# Side-chain choices in a minibinder against a DUF982 protein

The target is a DUF982 domain-containing protein from the Rhizobium/Agrobacterium group, and the sequence used here may be one domain of it.

Target sequence: MDDIPWHESVLFELNDRQDVITVSSSLEAADLLLNKWPKKRGPSYKLAVMTCLDSFRGKQPPELVRQDLIAAAIEAHIYVKPRSINT

The binding site is largely helical, with hydrophobic side chains set among charged ones and loops along its edges. The binder is a 94-residue helical minibinder.

Starting binder sequence: SEEEGESEEARRLRAAEFLLRRRGAVFFAEGADEHAARVAAESPEAARLLREADELLDRLAEASGEEKRRVIDKLLEVGDAEDRWLRRNPARLQ

The two are predicted to dock like this:
Amino acid sequence: MDDIPWHESVLFELNDRQDVITVSSSLEAADLLLNKWPKKRGPSYKLAVMTCLDSFRGKQPPELVRQDLIAAAIEAHIYVKPRSINT
Amino acid sequence: SEEEGESEEARRLRAAEFLLRRRGAVFFAEGADEHAARVAAESPEAARLLREADELLDRLAEASGEEKRRVIDKLLEVGDAEDRWLRRNPARLQ
């Protein structure tokens, strides 16, 4: 229910690095996964969606959502920069 | 891998993998069907739940608007069913 920010955000570069999106929470991860993700979707994407939905029910920790999102991005060949917001 | 002597660490790793990746452990590897068959040998209900989630996730790619919401609601229901299955198998929840 509550959208608790992660300790460290993750930067994603979509559309051949033309769109930069910083994600800091499960809610922002859900928006990226459900509304802005490329159509080719493999098993890491599927896991990230399920982990994200579980986190809203308090069944999985937000850090696992972050980790699964990163794995999904690597699977989709999305450039990922896991770093703090001020770095 | 070769046949290895069974160890408590190997059993704990299998249980932890199931717990931590309860839906996704099957989705990660090539051979999702092989993993589902292995789970089905131990629990046909768990294997059915894993397949249902996979089918719903495939439908999600084509869904929009209200259909997307209905697919997401079904995924949450599958998640609840998986949680109930895990609670009936406490060795896998620890």
């Amino acid at each position: 229910m509550d959208d608790i920010p992660w300790h460290e955000s993750v930067l994603f570069e979509l559309n051949d690095r033309q769109d930069v999106i910083t994600v800091s929470s499960s809610l922002e991860a859900a928006d990226l996964l459900l509304n802005k993700w490329p159509k080719k979707r493999g098993p890491s994407y599927k896991l990230a969606v399920m982990t994200c939905l579980d986190s809203f029910r308090g069944k999985q920790p937000p850090e696992l959502v972050r980790q699964d999102l990163i794995a999904a991005a690597i699977e989709a060949h999305i450039y990922v920069k896991p770093r703090s917001i001020n770095t | 891998s070769e046949e290895e002597g069974e160890s408590e660490e190997a059993r704990r790793l299998r249980a932890a993998e199931f717990l931590l990746r309860r839906r996704g452990a099957v989705f990660f590897a090539e051979g999702a069907d092989e993993h589902a068959a292995r789970v089905a040998a131990e629990s046909p209900e768990a294997a059915r739940l894993l397949r249902e989630a996979d089918e719903l996730l495939d439908r999600l790619a084509e869904a929009s608007g209200e259909e997307k919401r209905r697919v997401i609601d079904k995924l949450l229901e599958v998640g609840d069913a998986e949680d109930r299955w895990l609670r009936r198998n406490p060795a896998r929840l620890q």

On the target, Leu34, Leu47, Val49, Met50 and Leu53 offer nonpolar surface, Asp54 and Asp68 are acidic, and Lys46, Arg57 and Lys59 are basic. The binder meets them with helices 1, 3 and 4.

All structures and binding outcomes here are computed, and none has been measured. Each variant adds mutations to the template, the best binder so far, and is compared with it.

## Helices 3 and 4 against the nonpolar surface

G24N+L75P leaves the binder's predicted hold far looser than that of the starting template. Binder Leu75 rests on target Met50 and Leu53, whereas binder Gly24 has no steady contact. The variant cannot be placed reliably on the target. Proline lacks the backbone NH that a helix uses for hydrogen bonding, so damage to helix 4 is plausible, although the two mutations are not separated.

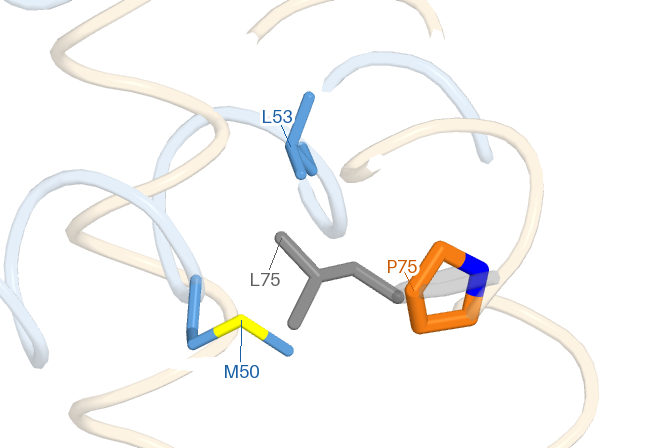
L75P is overlaid on the template pose, with the old side chain gray, the new one orange, and target Met50 and Leu53 blue. Throughout, dashed lines are the polar contacts of just the one model drawn; the text goes by what most predictions agree on, which may be fewer bonds.

Relative to the template, L60P is predicted to bind far worse. Binder Leu60 lies against target Leu34, and with proline no dependable pose emerges. The mutation probably both removes a nonpolar contact and distorts helix 3.

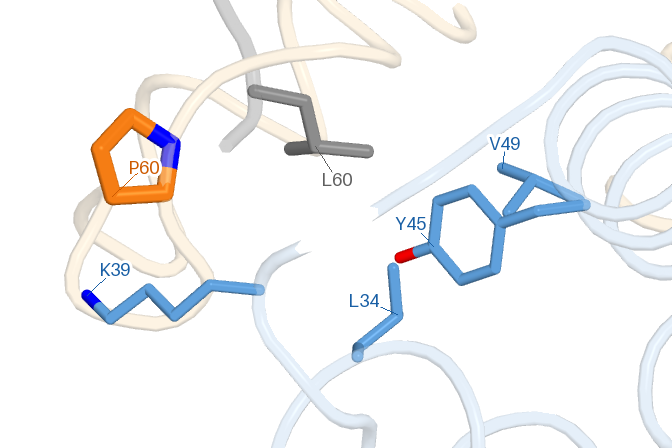
L60P is overlaid on the template pose near target Leu34, Tyr45 and Val49.

With R22L+L57F, the binder is expected to bind much less avidly. In the template, binder Arg22 forms a salt bridge with target Asp54, and binder Leu57 contacts target Lys46, Val49 and Met50. Leucine cannot keep the salt bridge, but the variant's placement is uncertain, and this pair alone cannot show which mutation is responsible.

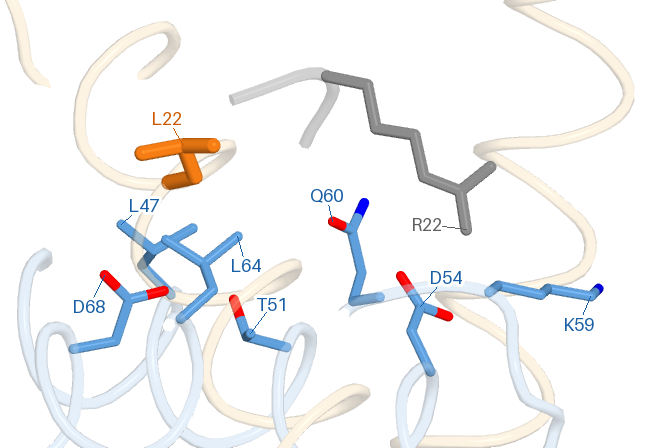
R22L is overlaid on the template pose near target Leu47, Asp54 and Asp68.

L57F alone seems to help predicted binding greatly, and the variant becomes the template. Binder Phe57 keeps the leucine's partners and also reaches target Tyr45, suggesting that the larger ring fills this patch better. The pose shifts: helix 1 gains contacts with target Leu47, Thr51 and Leu64, while binder Asp58 and Asp83 lose their salt bridges. The result also points to R22L as the harmful half of the preceding pair.

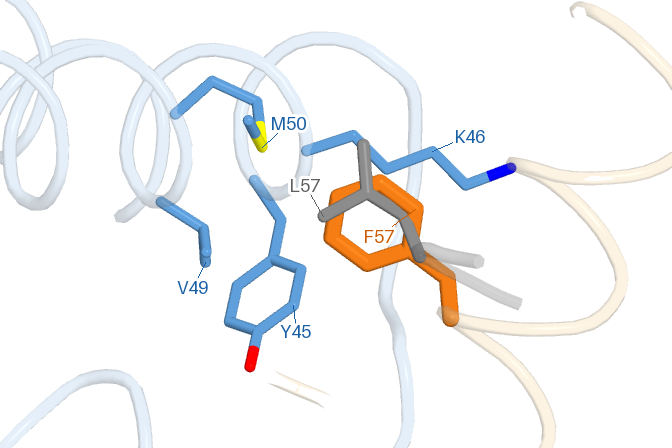
L57F is shown with target Tyr45, Lys46, Val49 and Met50.

F57Q leaves the modelled hold far looser. The ring's contacts give way to a complex with no well-defined arrangement. A flexible, polar amide is presumably a poor cover for target Val49 and Met50.

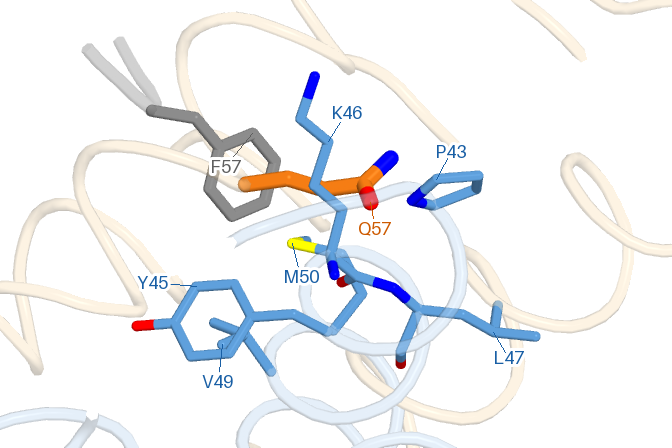
F57Q is overlaid on the template pose near target Tyr45, Lys46, Val49 and Met50.

Compared with the template, L60K+I72W+L76M+D80W is predicted to bind far worse. Binder Leu60, Ile72 and Leu76 together cover target Leu34 and Leu53, while binder Asp80 pairs with target Arg57 and Lys59. The variant finds no convincing pose. Added charge, added bulk and lost salt bridges could each contribute.

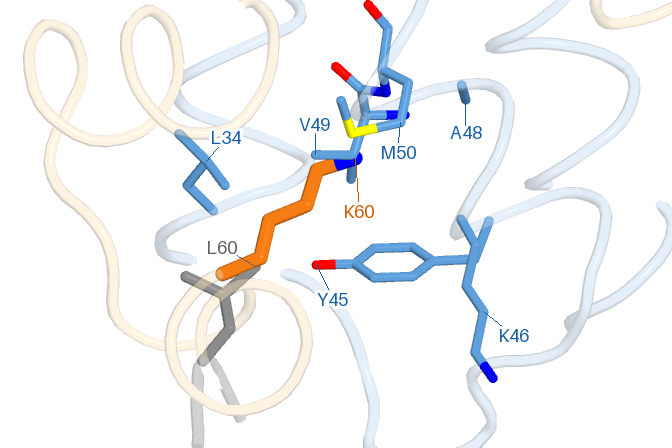
L60K is overlaid on the template pose near target Leu34, Tyr45 and Val49.

## The rim of the interface and its neighboring helices

With L13Y+E30Q+D54Y+N89E, the binder is expected to bind more avidly, and all four mutations enter the template. Locally, contacts are lost: binder positions 13 and 30 leave target Pro61 and Pro43, and binder Tyr54 only grazes target Lys46, where aspartate makes a salt bridge. Binder position 89 has no steady partner either way. The pose shifts, however, bringing binder Phe18 onto target Lys59 and Gln60 as other helix 1 contacts lapse. Removing the repulsion between binder Glu30 and target Glu75 may help, but no single mutation can take the credit.

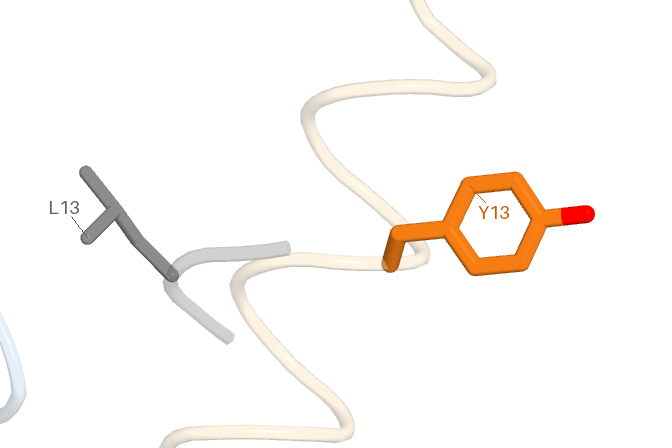
L13Y is shown with the old binder overlaid on the new pose and no target residue close enough to draw.

The reversal Q30E seems to hurt predicted binding severely. Binder Gln30 has no steady contact, yet restoring glutamate leaves no reliable pose. This supports the idea that negative charge is unwelcome in this loop, perhaps because of target Glu75.

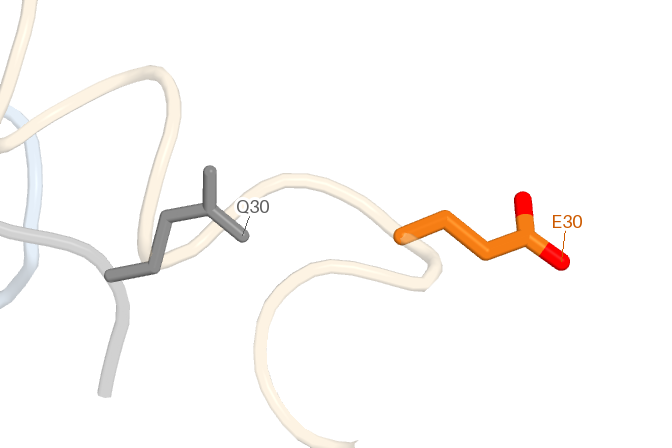
Q30E is overlaid on the template pose, with no target residue close enough to draw.

F18N leaves the computed hold far looser. Binder Phe18 lies across target Lys59, Gln60 and Pro61, and its backbone hydrogen-bonds to that glutamine. Asparagine merely brushes target Gln60, and contacts with target Leu47 and Tyr45 are lost elsewhere. The ring probably seats helix 1 against this target loop.

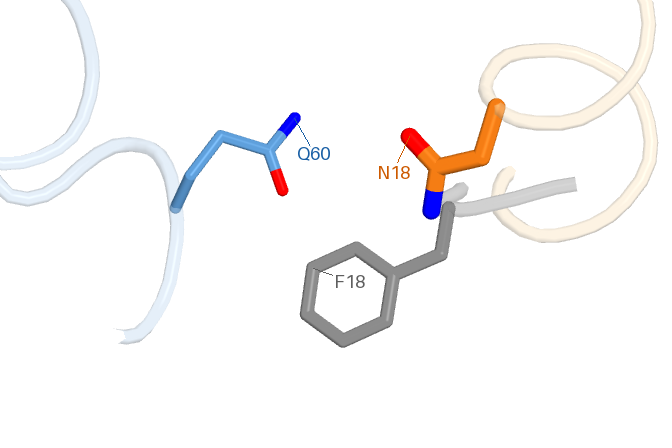
F18N is shown near target Gln60, with the old binder overlaid on the new pose.

Relative to the template, I72W is predicted to bind far worse. Binder Ile72, in helix 4, touches target Leu53, and the tryptophan variant has no trustworthy placement. The indole is probably too bulky for this space.

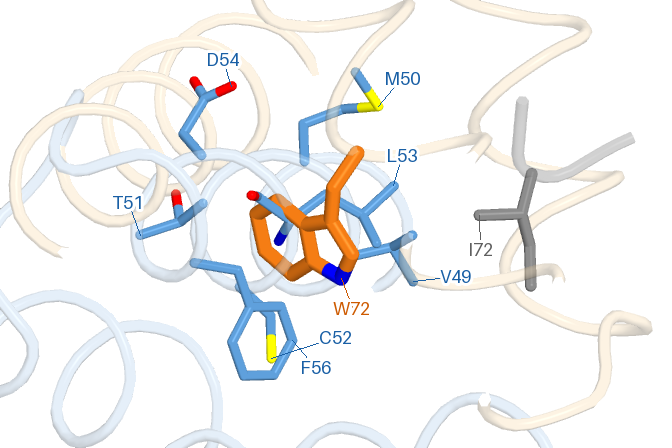
I72W is overlaid on the template pose near target Val49, Met50, Leu53 and Phe56.

## The binding face of helix 1

With F18A+R22Y+Y54E+L76K, the binder is expected to bind much less avidly. In the current template, binder Arg22 lies along target Leu47 and Leu64, hydrogen-bonds to target Thr51 and pairs with target Asp68. In the variant's shifted pose, neither Tyr22 nor Ala18 of the binder keeps a steady contact. Binder Lys76 retains target Leu53 but loses target Arg57, and binder position 54 remains marginal. The helix 1 losses are a likely cause, though they are not isolated.

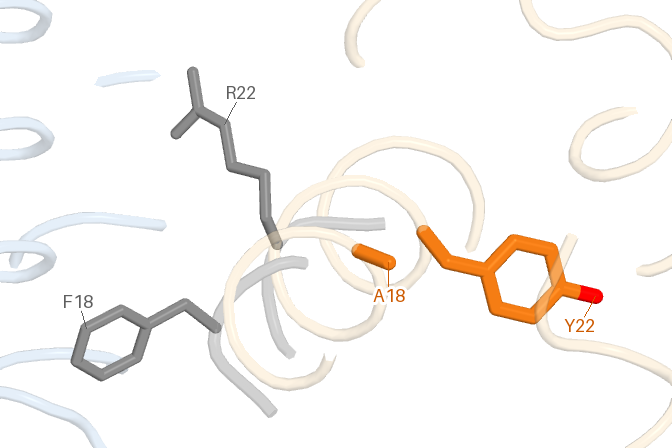
R22Y and F18A are shown with the old binder overlaid on the new pose and no target residue close enough to draw.

A25R+S43D seems to help predicted binding, and both mutations are carried forward. Binder Ala25 scarcely reaches target Leu47, whereas arginine lies on target Met50 and forms a salt bridge with target Asp54. Binder Arg21 gives up that aspartate and hydrogen-bonds to the backbone of target Lys59, while binder Gln30 settles on target Pro43. Arginine's nonpolar stem and charged tip suit this mixed surface. Binder position 43 has no steady contact before or after, so A25R is the likelier contributor, although it is not tested alone.

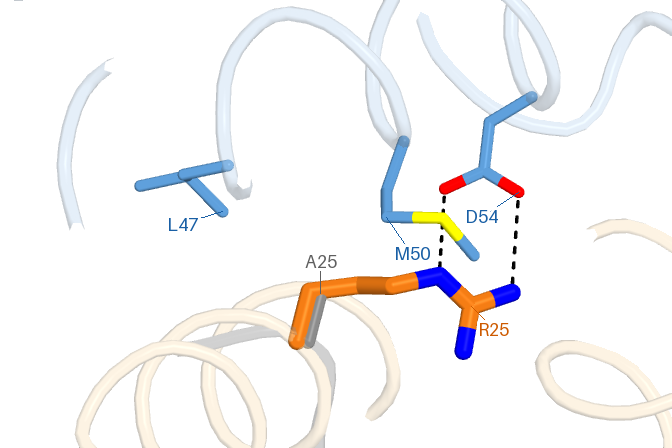
A25R is shown with target Leu47, Met50 and Asp54.

R22N leaves the predicted hold far looser. Asparagine loses the arginine's contacts with target Leu47, Leu64 and Asp68. Binder Arg23 takes over the latter two, but binder Phe18 and Arg21 lose their hydrogen bonds to the target loop. A neighboring arginine apparently cannot hold the helix in the same position.

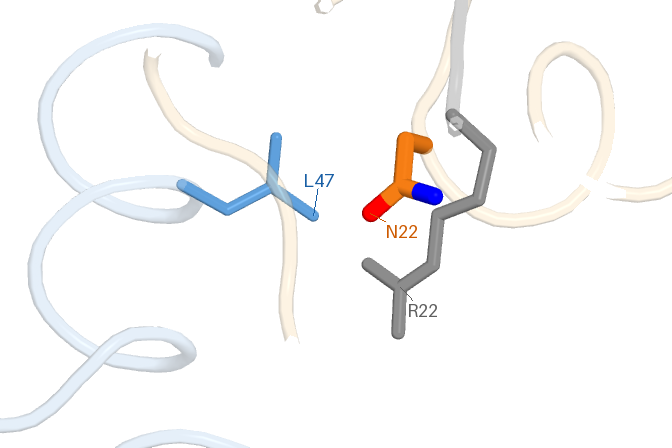
R22N is shown near target Leu47, with the old binder overlaid on the new pose.

Against the template, F18R+V26E is predicted to bind far worse. Binder Phe18 contacts the target loop and binder Val26 contacts target Leu47, but neither replacement has a steady partner. Both put charge in place of nonpolar surface, and either could account for the loss.

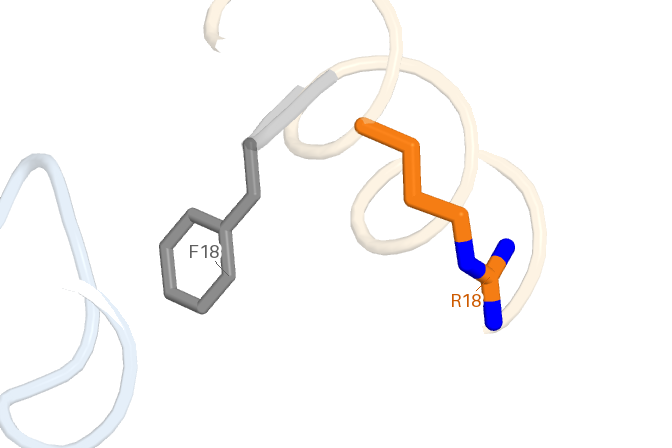
F18R is shown with the old binder overlaid on the new pose and no target residue close enough to draw.

With F18Y+R21E+Y54F+L75M, the modelled binder binds much less avidly. Binder Phe54 and Met75 behave like their predecessors, skimming target Lys46 and contacting target Met50, respectively. Binder Tyr18 and Glu21, however, both lose the loop around target Lys59. Glutamate might seem a natural partner for that lysine, but it cannot donate arginine's hydrogen bond to the backbone. Its effect cannot be separated from that of the tyrosine's added hydroxyl.

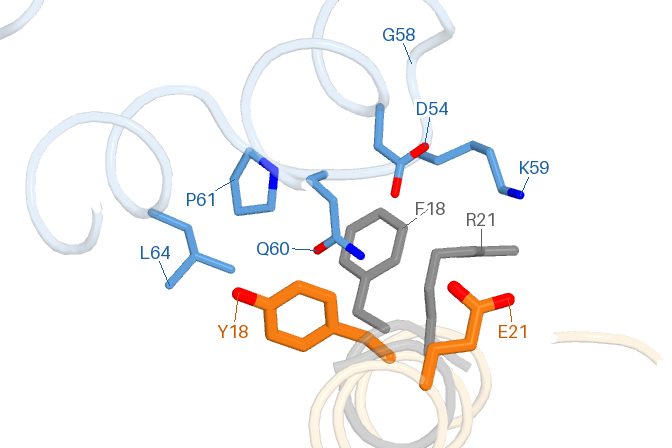
F18Y and R21E are shown with target Asp54, Lys59, Gln60 and Pro61.

V26S seems to hurt computed binding greatly. Serine loses the valine's contact with target Leu47, and binder Phe18 and Arg21 lose contacts with the target loop. New packing by binder Tyr54 and Ile72 does not compensate. The small hydrophobic contact probably helps to position the rest of helix 1.

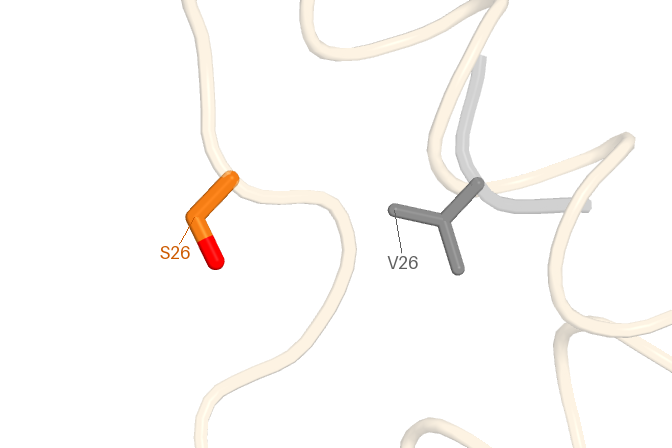
V26S is shown with the old binder overlaid on the new pose and no target residue close enough to draw.

## The helix 3 patch and the surrounding polar contacts

F57W leaves the predicted hold about as it was, so the template keeps Phe57. Tryptophan meets the same target residues, Tyr45, Lys46, Val49 and Met50. Elsewhere, binder Ile72 gains a contact while binder Ala61, Leu75 and Asp83 lose contacts. The patch appears to accept a larger ring without rewarding it.

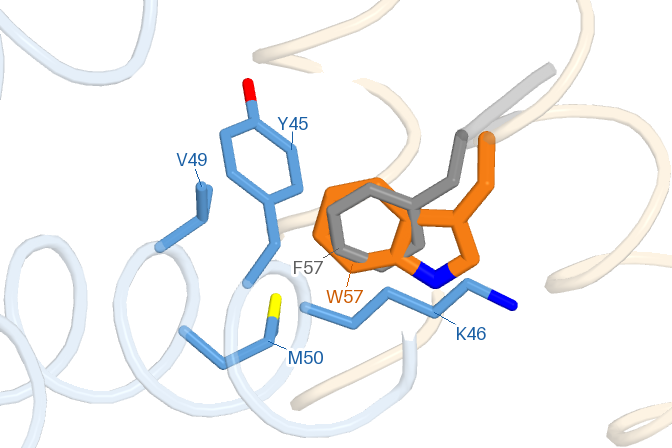
F57W is shown with target Tyr45, Lys46, Val49 and Met50.

Relative to the template, R22S+Q30V+F57Q+D83W is predicted to bind far worse. No reliable pose remains. The variant removes the ring of binder Phe57, the charges that pair with target Asp68 and Lys59 at binder positions 22 and 83, and the glutamine beside target Pro43. Earlier single mutations make binder positions 22 and 57 the leading suspects.

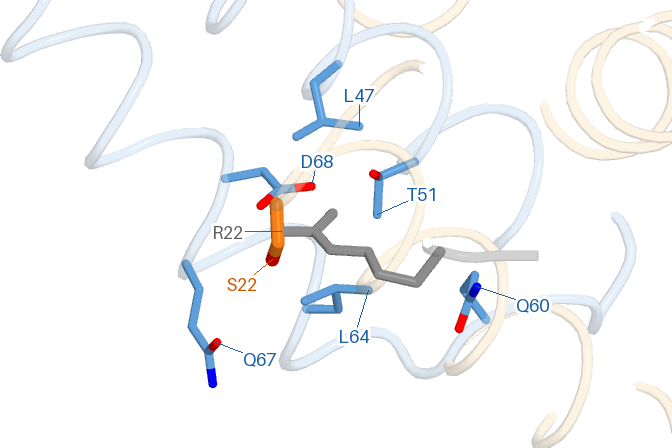
R22S is overlaid on the template pose near target Leu47, Leu64 and Asp68.

With F18S+K68L, the binder is expected to bind much less avidly, and its placement becomes uncertain. Serine lacks the ring that covers target Lys59 and Pro61. Leucine cannot reproduce the hydrogen bonds from binder Lys68 to target Asn35 and the backbone of target Leu34. Loss of the ring may be enough, so the cost of K68L is unresolved.

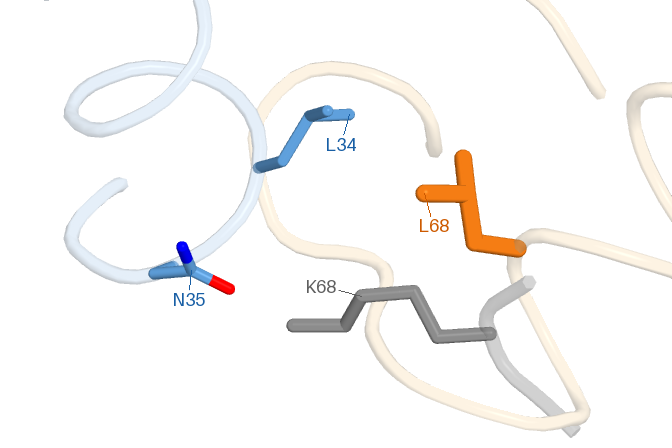
K68L is overlaid on the template pose near target Leu34 and Asn35.

## The interface as a whole

The best design carries L13Y+A25R+E30Q+S43D+D54Y+L57F+N89E. It is predicted to bind far better than the starting binder, and its interface is modelled with confidence.

Final binder sequence: SEEEGESEEARRYRAAEFLLRRRGRVFFAQGADEHAARVAAEDPEAARLLREAYELFDRLAEASGEEKRRVIDKLLEVGDAEDRWLRREPARLQ

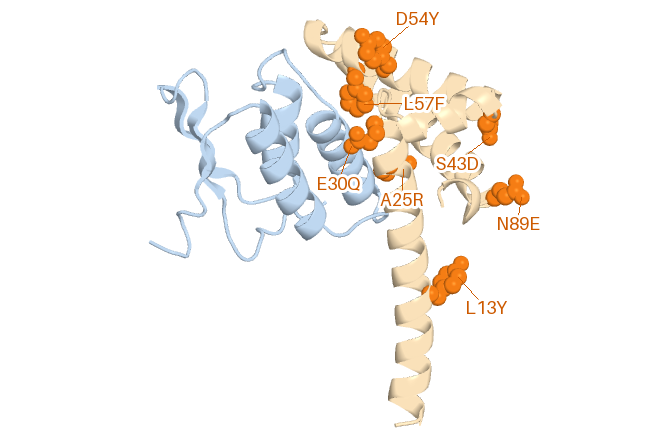
The final complex is shown with the target pale blue, the binder pale orange, and side chains that differ from the start as orange spheres.

The predictions favor two aromatic anchors on the binder. Position 57 takes phenylalanine or tryptophan against target Tyr45, Lys46, Val49 and Met50, and position 18 takes phenylalanine against the target loop from Lys59 to Pro61. Along helix 1, they favor a hydrophobic Val26 on target Leu47 and an arginine at 22 that combines packing with a salt bridge to target Asp68. Binder Arg25 probably serves similarly at target Met50 and Asp54.

The favored design also keeps binder Leu60, Ile72, Leu75 and Leu76 over target Leu34, Met50 and Leu53. Around them, binder Arg21 and Lys68 supply hydrogen bonds, and binder Asp80 and Asp83 face the basic patch of target Arg57 and Lys59, although these polar residues are never tested singly.

The predictions argue against proline in the binder's contact helices, polar replacements at 18, 26 or 57, shorter side chains at 22, tryptophan at 72 and glutamate at 30. The value of bulk depends on its location: the same tryptophan that is tolerated at binder position 57 is strongly disfavored at 72.